The binder covered a largely helical surface of the transcriptional repressor NrdR, bordered by strands and loops. Valines and aromatic side chains lay there among lysines, arginines and a few acidic residues. All structures and binding effects described here were computed predictions, not experimental findings.

Target sequence: MKCPFCGFLDSQVKDSRPSEDGLTIKRRRFCPDCGGRFTTYERIEMRELFVIKKGGDKRLFDPSKLLKSMQVAARKRPVDAEQLEEIVSRITKKLEKYGEGEITSQAVGQLVMNELLKIDQVAYVRYASVYKDFAEASDFGKFIENLNITKDE

Sequence of the 65-residue minibinder that served as the first working design: MRYTIERIELIDDVWYVYLRSADGRRRVVIEPADLFGDMTREEAERLANIIINDPILRRIFVNPL

In silico complex, binder last:
């Protein structure tokens, strides 16, 4: 790396330390030509992720809105706030790793439903009501019967 | 117990459906979990009607004010 003091092209890394979360690397560098010392930070550049709504409009993916929607579905349910935050983190990472910068709201909704089913069936059904194409109450009733919700109010 | 739809509002991209019990004693709100505002008012009303006409779904979705 070019020395910022004298322009020598081959400054040396003397120490590298990751951050606590492992997403940033702090590097201490030394220029053998002028004796200059400097620090560089290496970070992951995250691309912006857009959600394509049913009508074709795009919005920036917002993890806070994802969390809010799950909190609404989990109201009065024995679901820990930390569980929801972990789900948001996992979904966000999947979208950033495998997304092409754009994803449909339906696809995000399916990822949420897959996670909610593992933790609370009532929250899952509340969320699914938006993303399943239920034409009639009987279709919804059949969906509920397959979940075997017998313990919950 | 039967409910009727009193009001449907969209506030900050969240649908609020206000229900009133047939005896007038209870007022309840339900919030469809519409992540990105894909739901139209007509869809919110249709879902609310499905919910209030099924005793199991009423148990799942009914939230007091």
């Amino acid at each position: 790396m070019k020395c910022p003091f004298c322009g020598f092209l081959d400054s040396q890394v003397k120490d590298s330390r990751p951050s606590e979360d492992g997403l940033t690397i702090k590097r201490r560098r030394f220029c053998p030509d002028c004796g200059g010392r400097f620090t560089t930070y290496e970070r992951i550049e995250m691309r912006e992720l857009f959600v394509i709504k049913k009508g074709g409009d795009k919005r920036l993916f917002d993890p806070s809105k994802l969390l809010k929607s799950m909190q609404v579905a989990a109201r009065k349910r024995p679901v820990d706030a930390e569980q929801l935050e972990e789900i948001v983190s996992r979904i966000t990472k999947k979208l950033e790793k495998y997304g092409e910068g754009e994803i449909t709201s339906q696809a995000v909704g399916q990822l949420v439903m897959n996670e909610l089913l593992k933790i609370d069936q009532v929250a899952y059904v509340r969320y699914a009501s938006v993303y399943k194409d239920f034409a009639e109450a009987s279709d919804f009733g059949k969906f509920i019967e397959n979940l075997n919700i017998t313990k919950d109010e | 117990m039967r409910y009727t739809i009193e009001r449907i509002e969209l506030i900050d991209d969240v649908w609020y459906v206000y229900l009133r019990s047939a005896d007038g004693r209870r007022r309840v709100v339900i919030e469809p979990a519409d992540l990105f505002g894909d739901m139209t008012r007509e869809e919110a009303e249709r879902l609310a009607n499905i919910i209030i006409n099924d005793p199991i779904l009423r148990r799942i979705f009914v939230n007091p004010l």

## Design 1

Changing binder aspartate 38 to serine made no appreciable difference to predicted binding. The change removed a negative charge from a loop, but neither version could be placed reliably on the target, so no contacts could be compared. The starting sequence remained the working design.

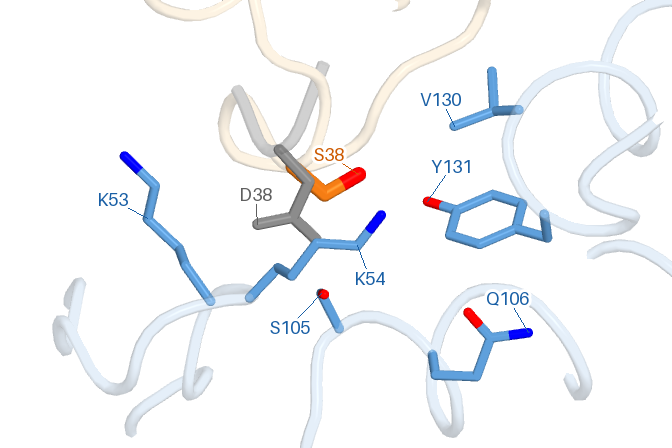
Aspartate 38 (old side chain, gray) to serine (new, orange), with target residues including Lys53, Lys54 and Ser105 in blue. Here and below, any dashes link polar atoms that lie close in one sampled model; the discussion ignores those that don't recur across predictions.

## Design 2

When binder phenylalanine 61 was changed to isoleucine, predicted binding went down. A smaller, branched side chain replaced an aromatic ring in the second helix. The binding geometry was uncertain both before and after, leaving the loss unexplained, and phenylalanine was retained.

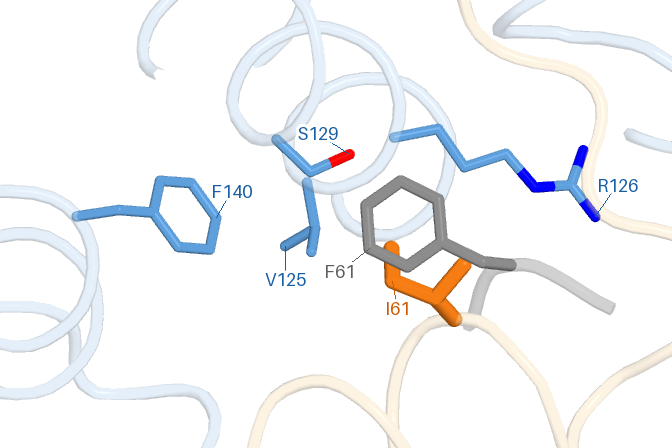
Phenylalanine 61 to isoleucine, with target Val125, Arg126, Ser129 and Phe140.

## Design 3

Glutamate 43 to histidine in the binder produced tighter predicted binding than the working design. The previously uncertain complex now had a defined arrangement, with the histidine, in the first helix, just grazing target Ser129, Val130 and Asp133. Removing a negative charge near that aspartate may have helped in this sequence, although such faint contacts were weak evidence. The change was carried forward.

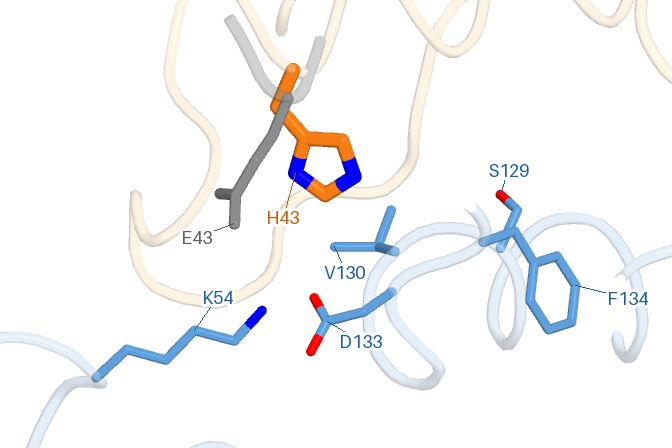
Glutamate 43 to histidine, with target Ser129, Val130, Asp133 and Phe134.

## Design 4

The next change was binder phenylalanine 36 to aspartate, which lowered predicted affinity. The loop phenylalanine had rested against target Val51, Phe61, Ser105 and Val108. Aspartate kept the backbone hydrogen bond to target Lys53 and added a hydrogen bond to target Ser105, but gave up the packing. Nearby contacts also shifted, and binder Glu31 lost its salt bridge to target Arg75. A carboxylate was probably ill suited to this mostly nonpolar patch, and it was not kept.

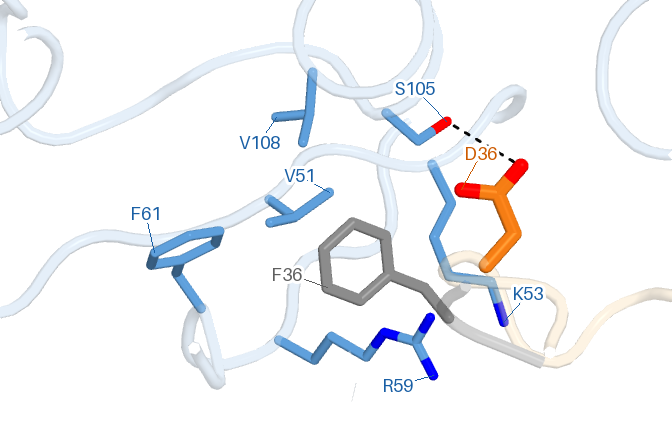
Phenylalanine 36 to aspartate, with target Val51, Phe61, Ser105 and Val108.

## Design 5

Modeling suggested that binder valine 14 to aspartate loosened binding greatly. Valine, in the second strand, had lain against target Val72; with aspartate, the binder no longer had a reliable placement. A charge facing a hydrophobic side chain and aspartate's poor fit to strands could both have contributed. Valine stayed.

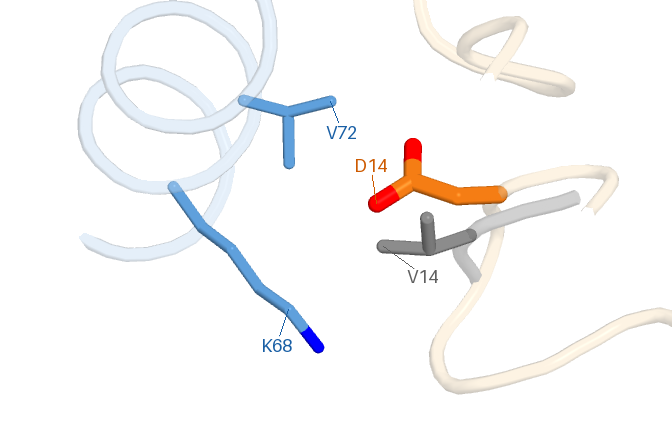
Valine 14 to aspartate, with target Lys68 and Val72.

## Design 6

Given binder alanine 33 to arginine, expected binding was diminished. This third-strand position exchanged contact with target Tyr127 for contact with target Lys68. Binder Leu35 also lost its backbone hydrogen bond to target Tyr131, and binder Asp38 its packing against target Lys54. Arginine may have been too long for the site, besides bringing positive charge near a lysine. Alanine was retained.

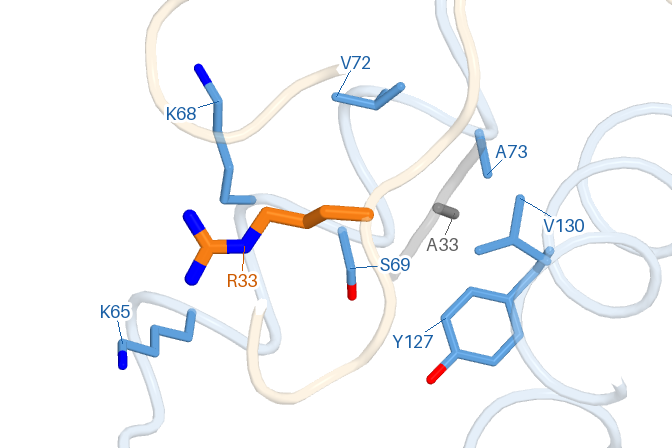
Alanine 33 to arginine, with target Lys68, Ser69, Val72 and Tyr127.

## Design 7

Binder proline 32 to phenylalanine gave a far better predicted binder. Proline, in the third strand, had only brushed target Val72 and Val130, whereas phenylalanine packed against the latter. Binder Ala33 moved from target Tyr127 to target Ser69 and Val72, and binder Asp13 gained a salt bridge to target Arg59, although binder Leu35 lost its backbone bond to target Tyr131. The gain plausibly reflected added nonpolar surface and a more regular strand, since proline lacks the amide hydrogen used in strand pairing. This became the working design.

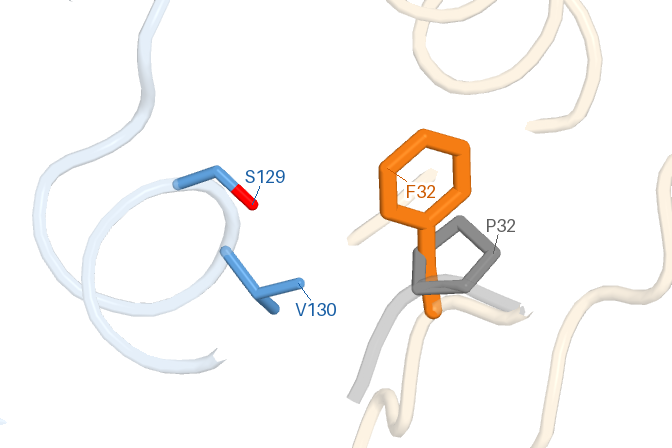
Proline 32 to phenylalanine, with target Ser129 and Val130.

## Design 8

When binder histidine 43 was changed back to glutamate, predicted binding stayed about flat. Histidine had leaned on target Asp133 and formed hydrogen bonds to it and to the backbone of target Phe134; glutamate made no lasting contact. With binder Phe32 present, those interactions appeared dispensable, suggesting that the earlier benefit depended on the surrounding sequence. Histidine remained.

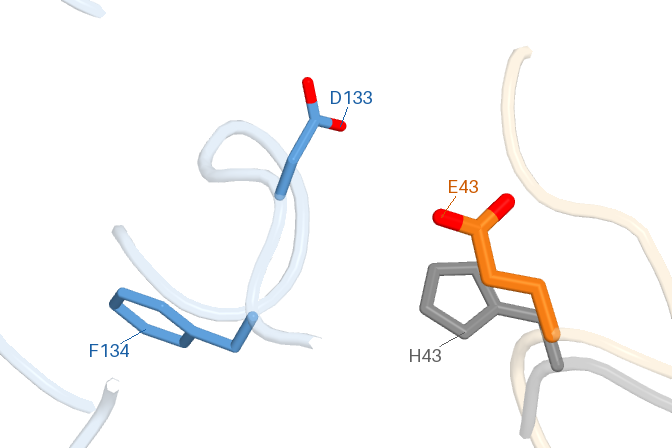
Histidine 43 to glutamate, with target Asp133 and Phe134.

## Design 9

Binder phenylalanine 36 to tryptophan produced predicted binding roughly equivalent to that of the working design. The larger ring preserved packing with target Val51, Ser105 and Val108 and extended it to target Lys53. Binder Asp38 gained a salt bridge to that lysine, while binder Asp13 lost its bridge to target Arg59. The patch seemed to accept either aromatic residue, and phenylalanine was kept.

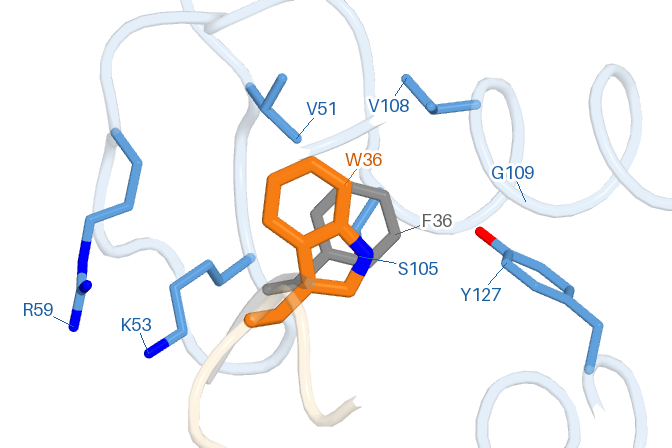
Phenylalanine 36 to tryptophan, with target Val51, Lys53, Ser105 and Val108.

## Design 10

With binder leucine 57 changed to methionine, computed affinity was lowered. Both side chains reached target Phe140 from the second helix, but binder Asn63 lost a hydrogen bond to target Arg126. The compact leucine may have seated the helix better than a longer, more flexible chain, and it was retained.

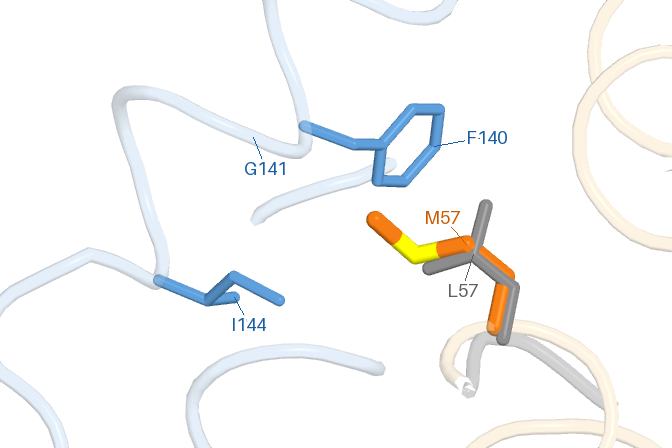
Leucine 57 to methionine, with target Phe140, Gly141 and Ile144.

## Design 11

The modeled complex suggested that binder leucine 57 to tryptophan loosened binding. Tryptophan touched target Val125 and Ile144 as well as Phe140. However, binder Leu47 lost contact with target Phe140, and the salt bridge from binder Asp13 to target Arg59 disappeared, among other shifts. The bulky ring probably gained its contacts at the expense of the overall fit. Leucine again stayed.

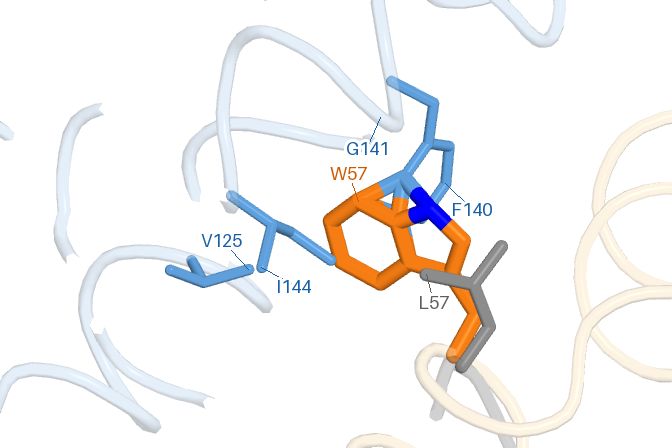
Leucine 57 to tryptophan, with target Val125, Phe140 and Ile144.

## Design 12

Given binder leucine 35 to proline, expected binding was improved. The loop leucine had contacted target Lys65, Leu66 and Ser69, with a backbone hydrogen bond to target Arg59. Proline kept only the contacts with target Lys65 and Ser69, but binder Phe36 took over target Leu66, and binder Asp12 formed a salt bridge with target Lys68. Losses included the packing of binder Phe32 on target Val130 and hydrogen bonds to target Lys53 and Arg126. Proline may have compensated by stiffening the loop in a favorable shape. The change was carried forward.

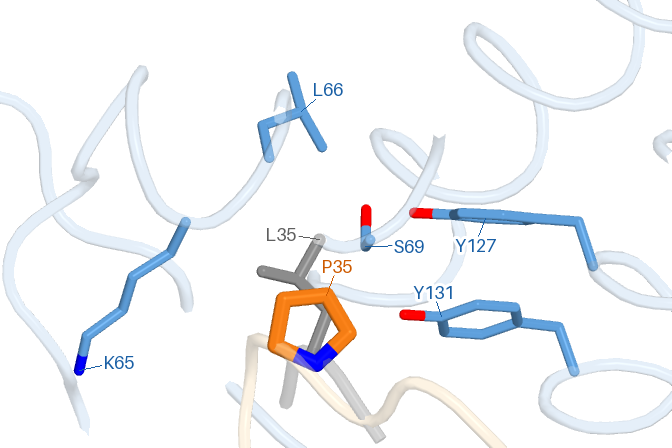
Leucine 35 to proline, with target Lys65, Leu66 and Ser69.

## Design 13

Binder alanine 33 to leucine gave a worse predicted binder. Leucine kept alanine's contacts with target Ser69 and Val72 and added target Ala73, Tyr127 and Val130. Binder Pro35, Leu47 and Pro64, however, parted from target Lys65, Ser129 and Lys76, respectively. As with arginine, extra bulk here seemed to disturb the fit elsewhere, and alanine was kept.

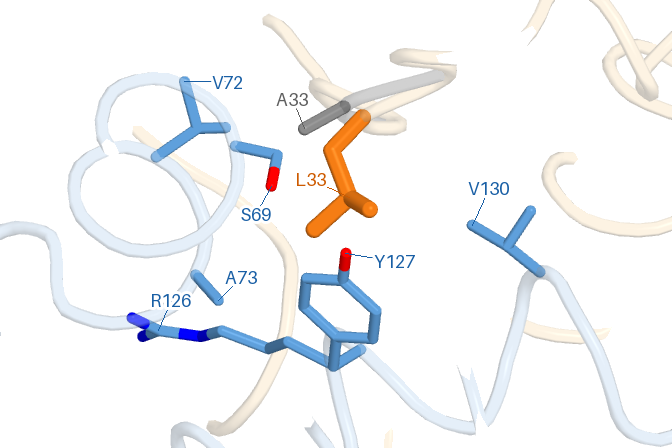
Alanine 33 to leucine, with target Ser69, Val72, Ala73, Tyr127 and Val130.

## Design 14

When binder arginine 59 was changed to methionine, predicted binding held roughly level. A salt bridge from the second helix to target Glu153 gave way to a glancing contact. That ion pair, at the end of the target chain, probably contributed little. The working design was unchanged.

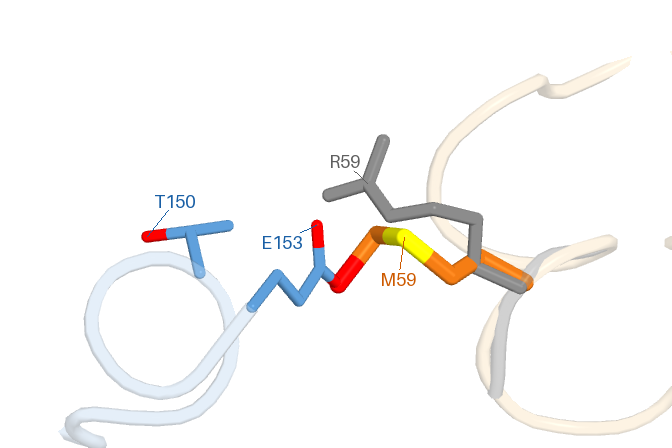
Binder arginine 59 to methionine, with target Thr150 and Glu153.

## Design 15

Glycine 37 to glutamine in the binder produced essentially equivalent predicted binding. The loop glycine had scarcely reached target Lys53 and Arg59, whereas glutamine made a backbone hydrogen bond to the former and a hydrogen bond to the latter. Binder Asp13 lost its salt bridge to the same arginine, perhaps offsetting the gain. Glycine remained.

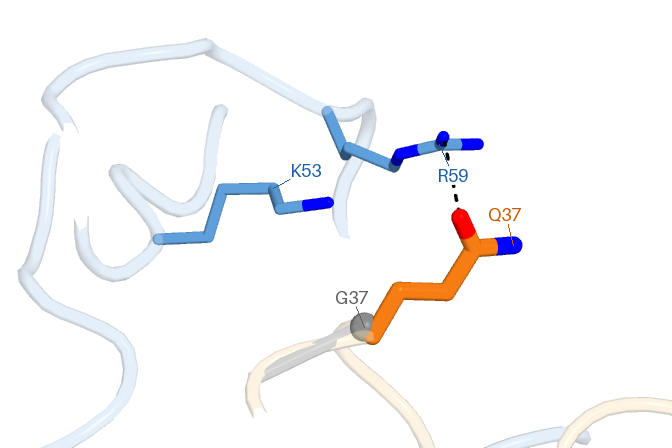
Glycine 37 to glutamine, with target Lys53 and Arg59.

## Design 16

With binder phenylalanine 61 changed to tryptophan, predicted affinity fell below that of the working design. Either ring lay against target Val125, Arg126, Ser129 and Phe140. Binder Ile60 gained contact with target Val125, and binder Leu65 a backbone hydrogen bond to target Arg77, while binder Ile56 left target Thr150. These shifts did not clearly explain the loss. Together with the isoleucine result, it suggested a preference for the shape of phenylalanine, which was retained.

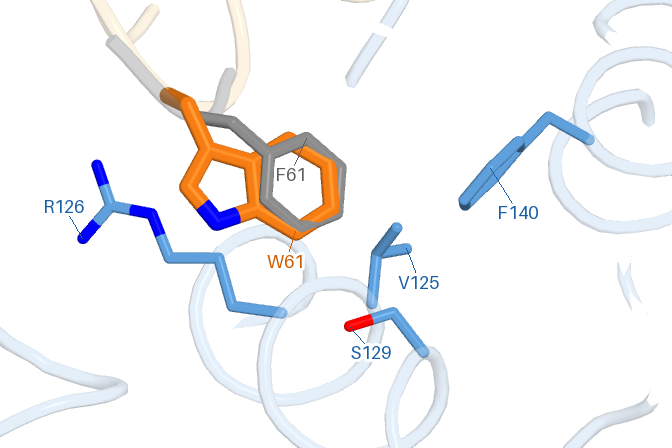
Binder phenylalanine 61 to tryptophan, with target Val125, Arg126, Ser129 and Phe140.

## Design 17

The modeled complex suggested that binder isoleucine 56 to arginine left binding about the same. This second-helix position switched from target Thr150 to target Ile144. Binder Ile60 gained packing with target Val125 and Ile144, while binder Leu47 lost target Phe140. Arginine's aliphatic stem may have stood in for isoleucine, but the change was not adopted.

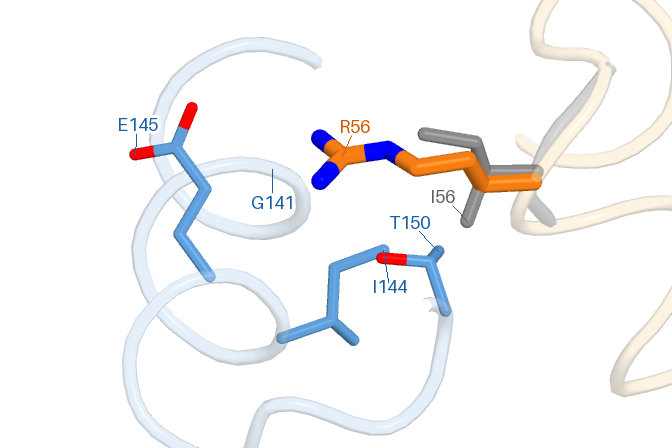
Isoleucine 56 to arginine, with target Ile144, Glu145 and Thr150.

## Design 18

Given binder isoleucine 60 to serine, expected binding was diminished. The backbone hydrogen bond from the second helix to target Arg126 survived, but packing against target Ile149 did not. New contacts from the first helix, including a salt bridge between binder Arg46 and target Asp133, apparently failed to replace the lost nonpolar surface. Isoleucine was kept.

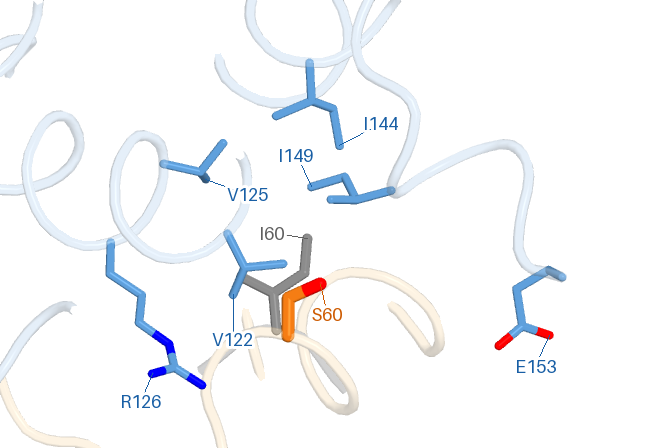
Isoleucine 60 to serine, with target Val125, Arg126, Ile144 and Ile149.

## What the predictions favored

The best design overall was design 12, which combined glutamate 43 to histidine, proline 32 to phenylalanine and leucine 35 to proline. It was predicted to bind far better than the starting sequence, with a confidently modeled interface.

Final sequence: MRYTIERIELIDDVWYVYLRSADGRRRVVIEFADPFGDMTREHAERLANIIINDPILRRIFVNPL

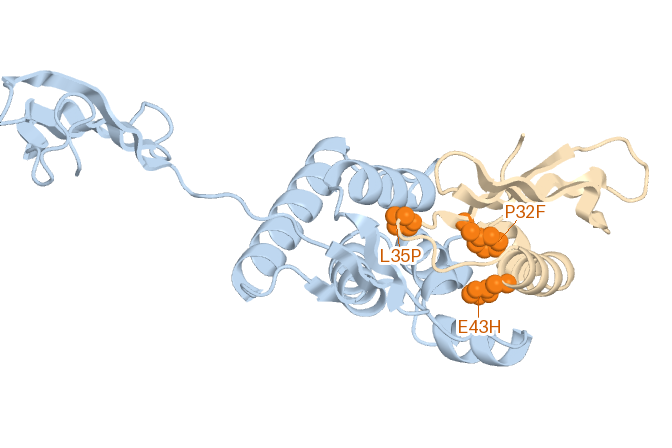
The final complex, with the target in pale blue, the binder in pale orange and side chains differing from the start as orange spheres.

Along the binder's strands and adjoining loop, the predictions favored a nonpolar Val14 against target Val72, a small Ala33 against target Ser69 and Val72, and an aromatic residue at position 36 against target Val51, Leu66, Ser105 and Val108. They preferred phenylalanine to proline at strand position 32, but proline to leucine at loop position 35. Backbone shape may have mattered in both cases, since binder Phe32 had no steady target contact in the final complex. Binder Asp12, Asp13 and Glu31 paired with neighboring target lysines and arginines, although they were never varied.

The binder's helices supplied another hydrophobic face, with Leu47, Ile50, Leu57 and Phe61 gathered around target Phe140, and binder Ile60 against target Ile149. Leucine at 57, isoleucine at 60 and phenylalanine at 61 were preferred to every replacement tried. Binder positions 37, 56 and 59 tolerated their changes, as did 43 once Phe32 was present. The predictions disfavored aspartate at binder positions 14 and 36, a small polar residue at 60, and added bulk at 33, 57 and 61, even where the larger side chain touched more of the target.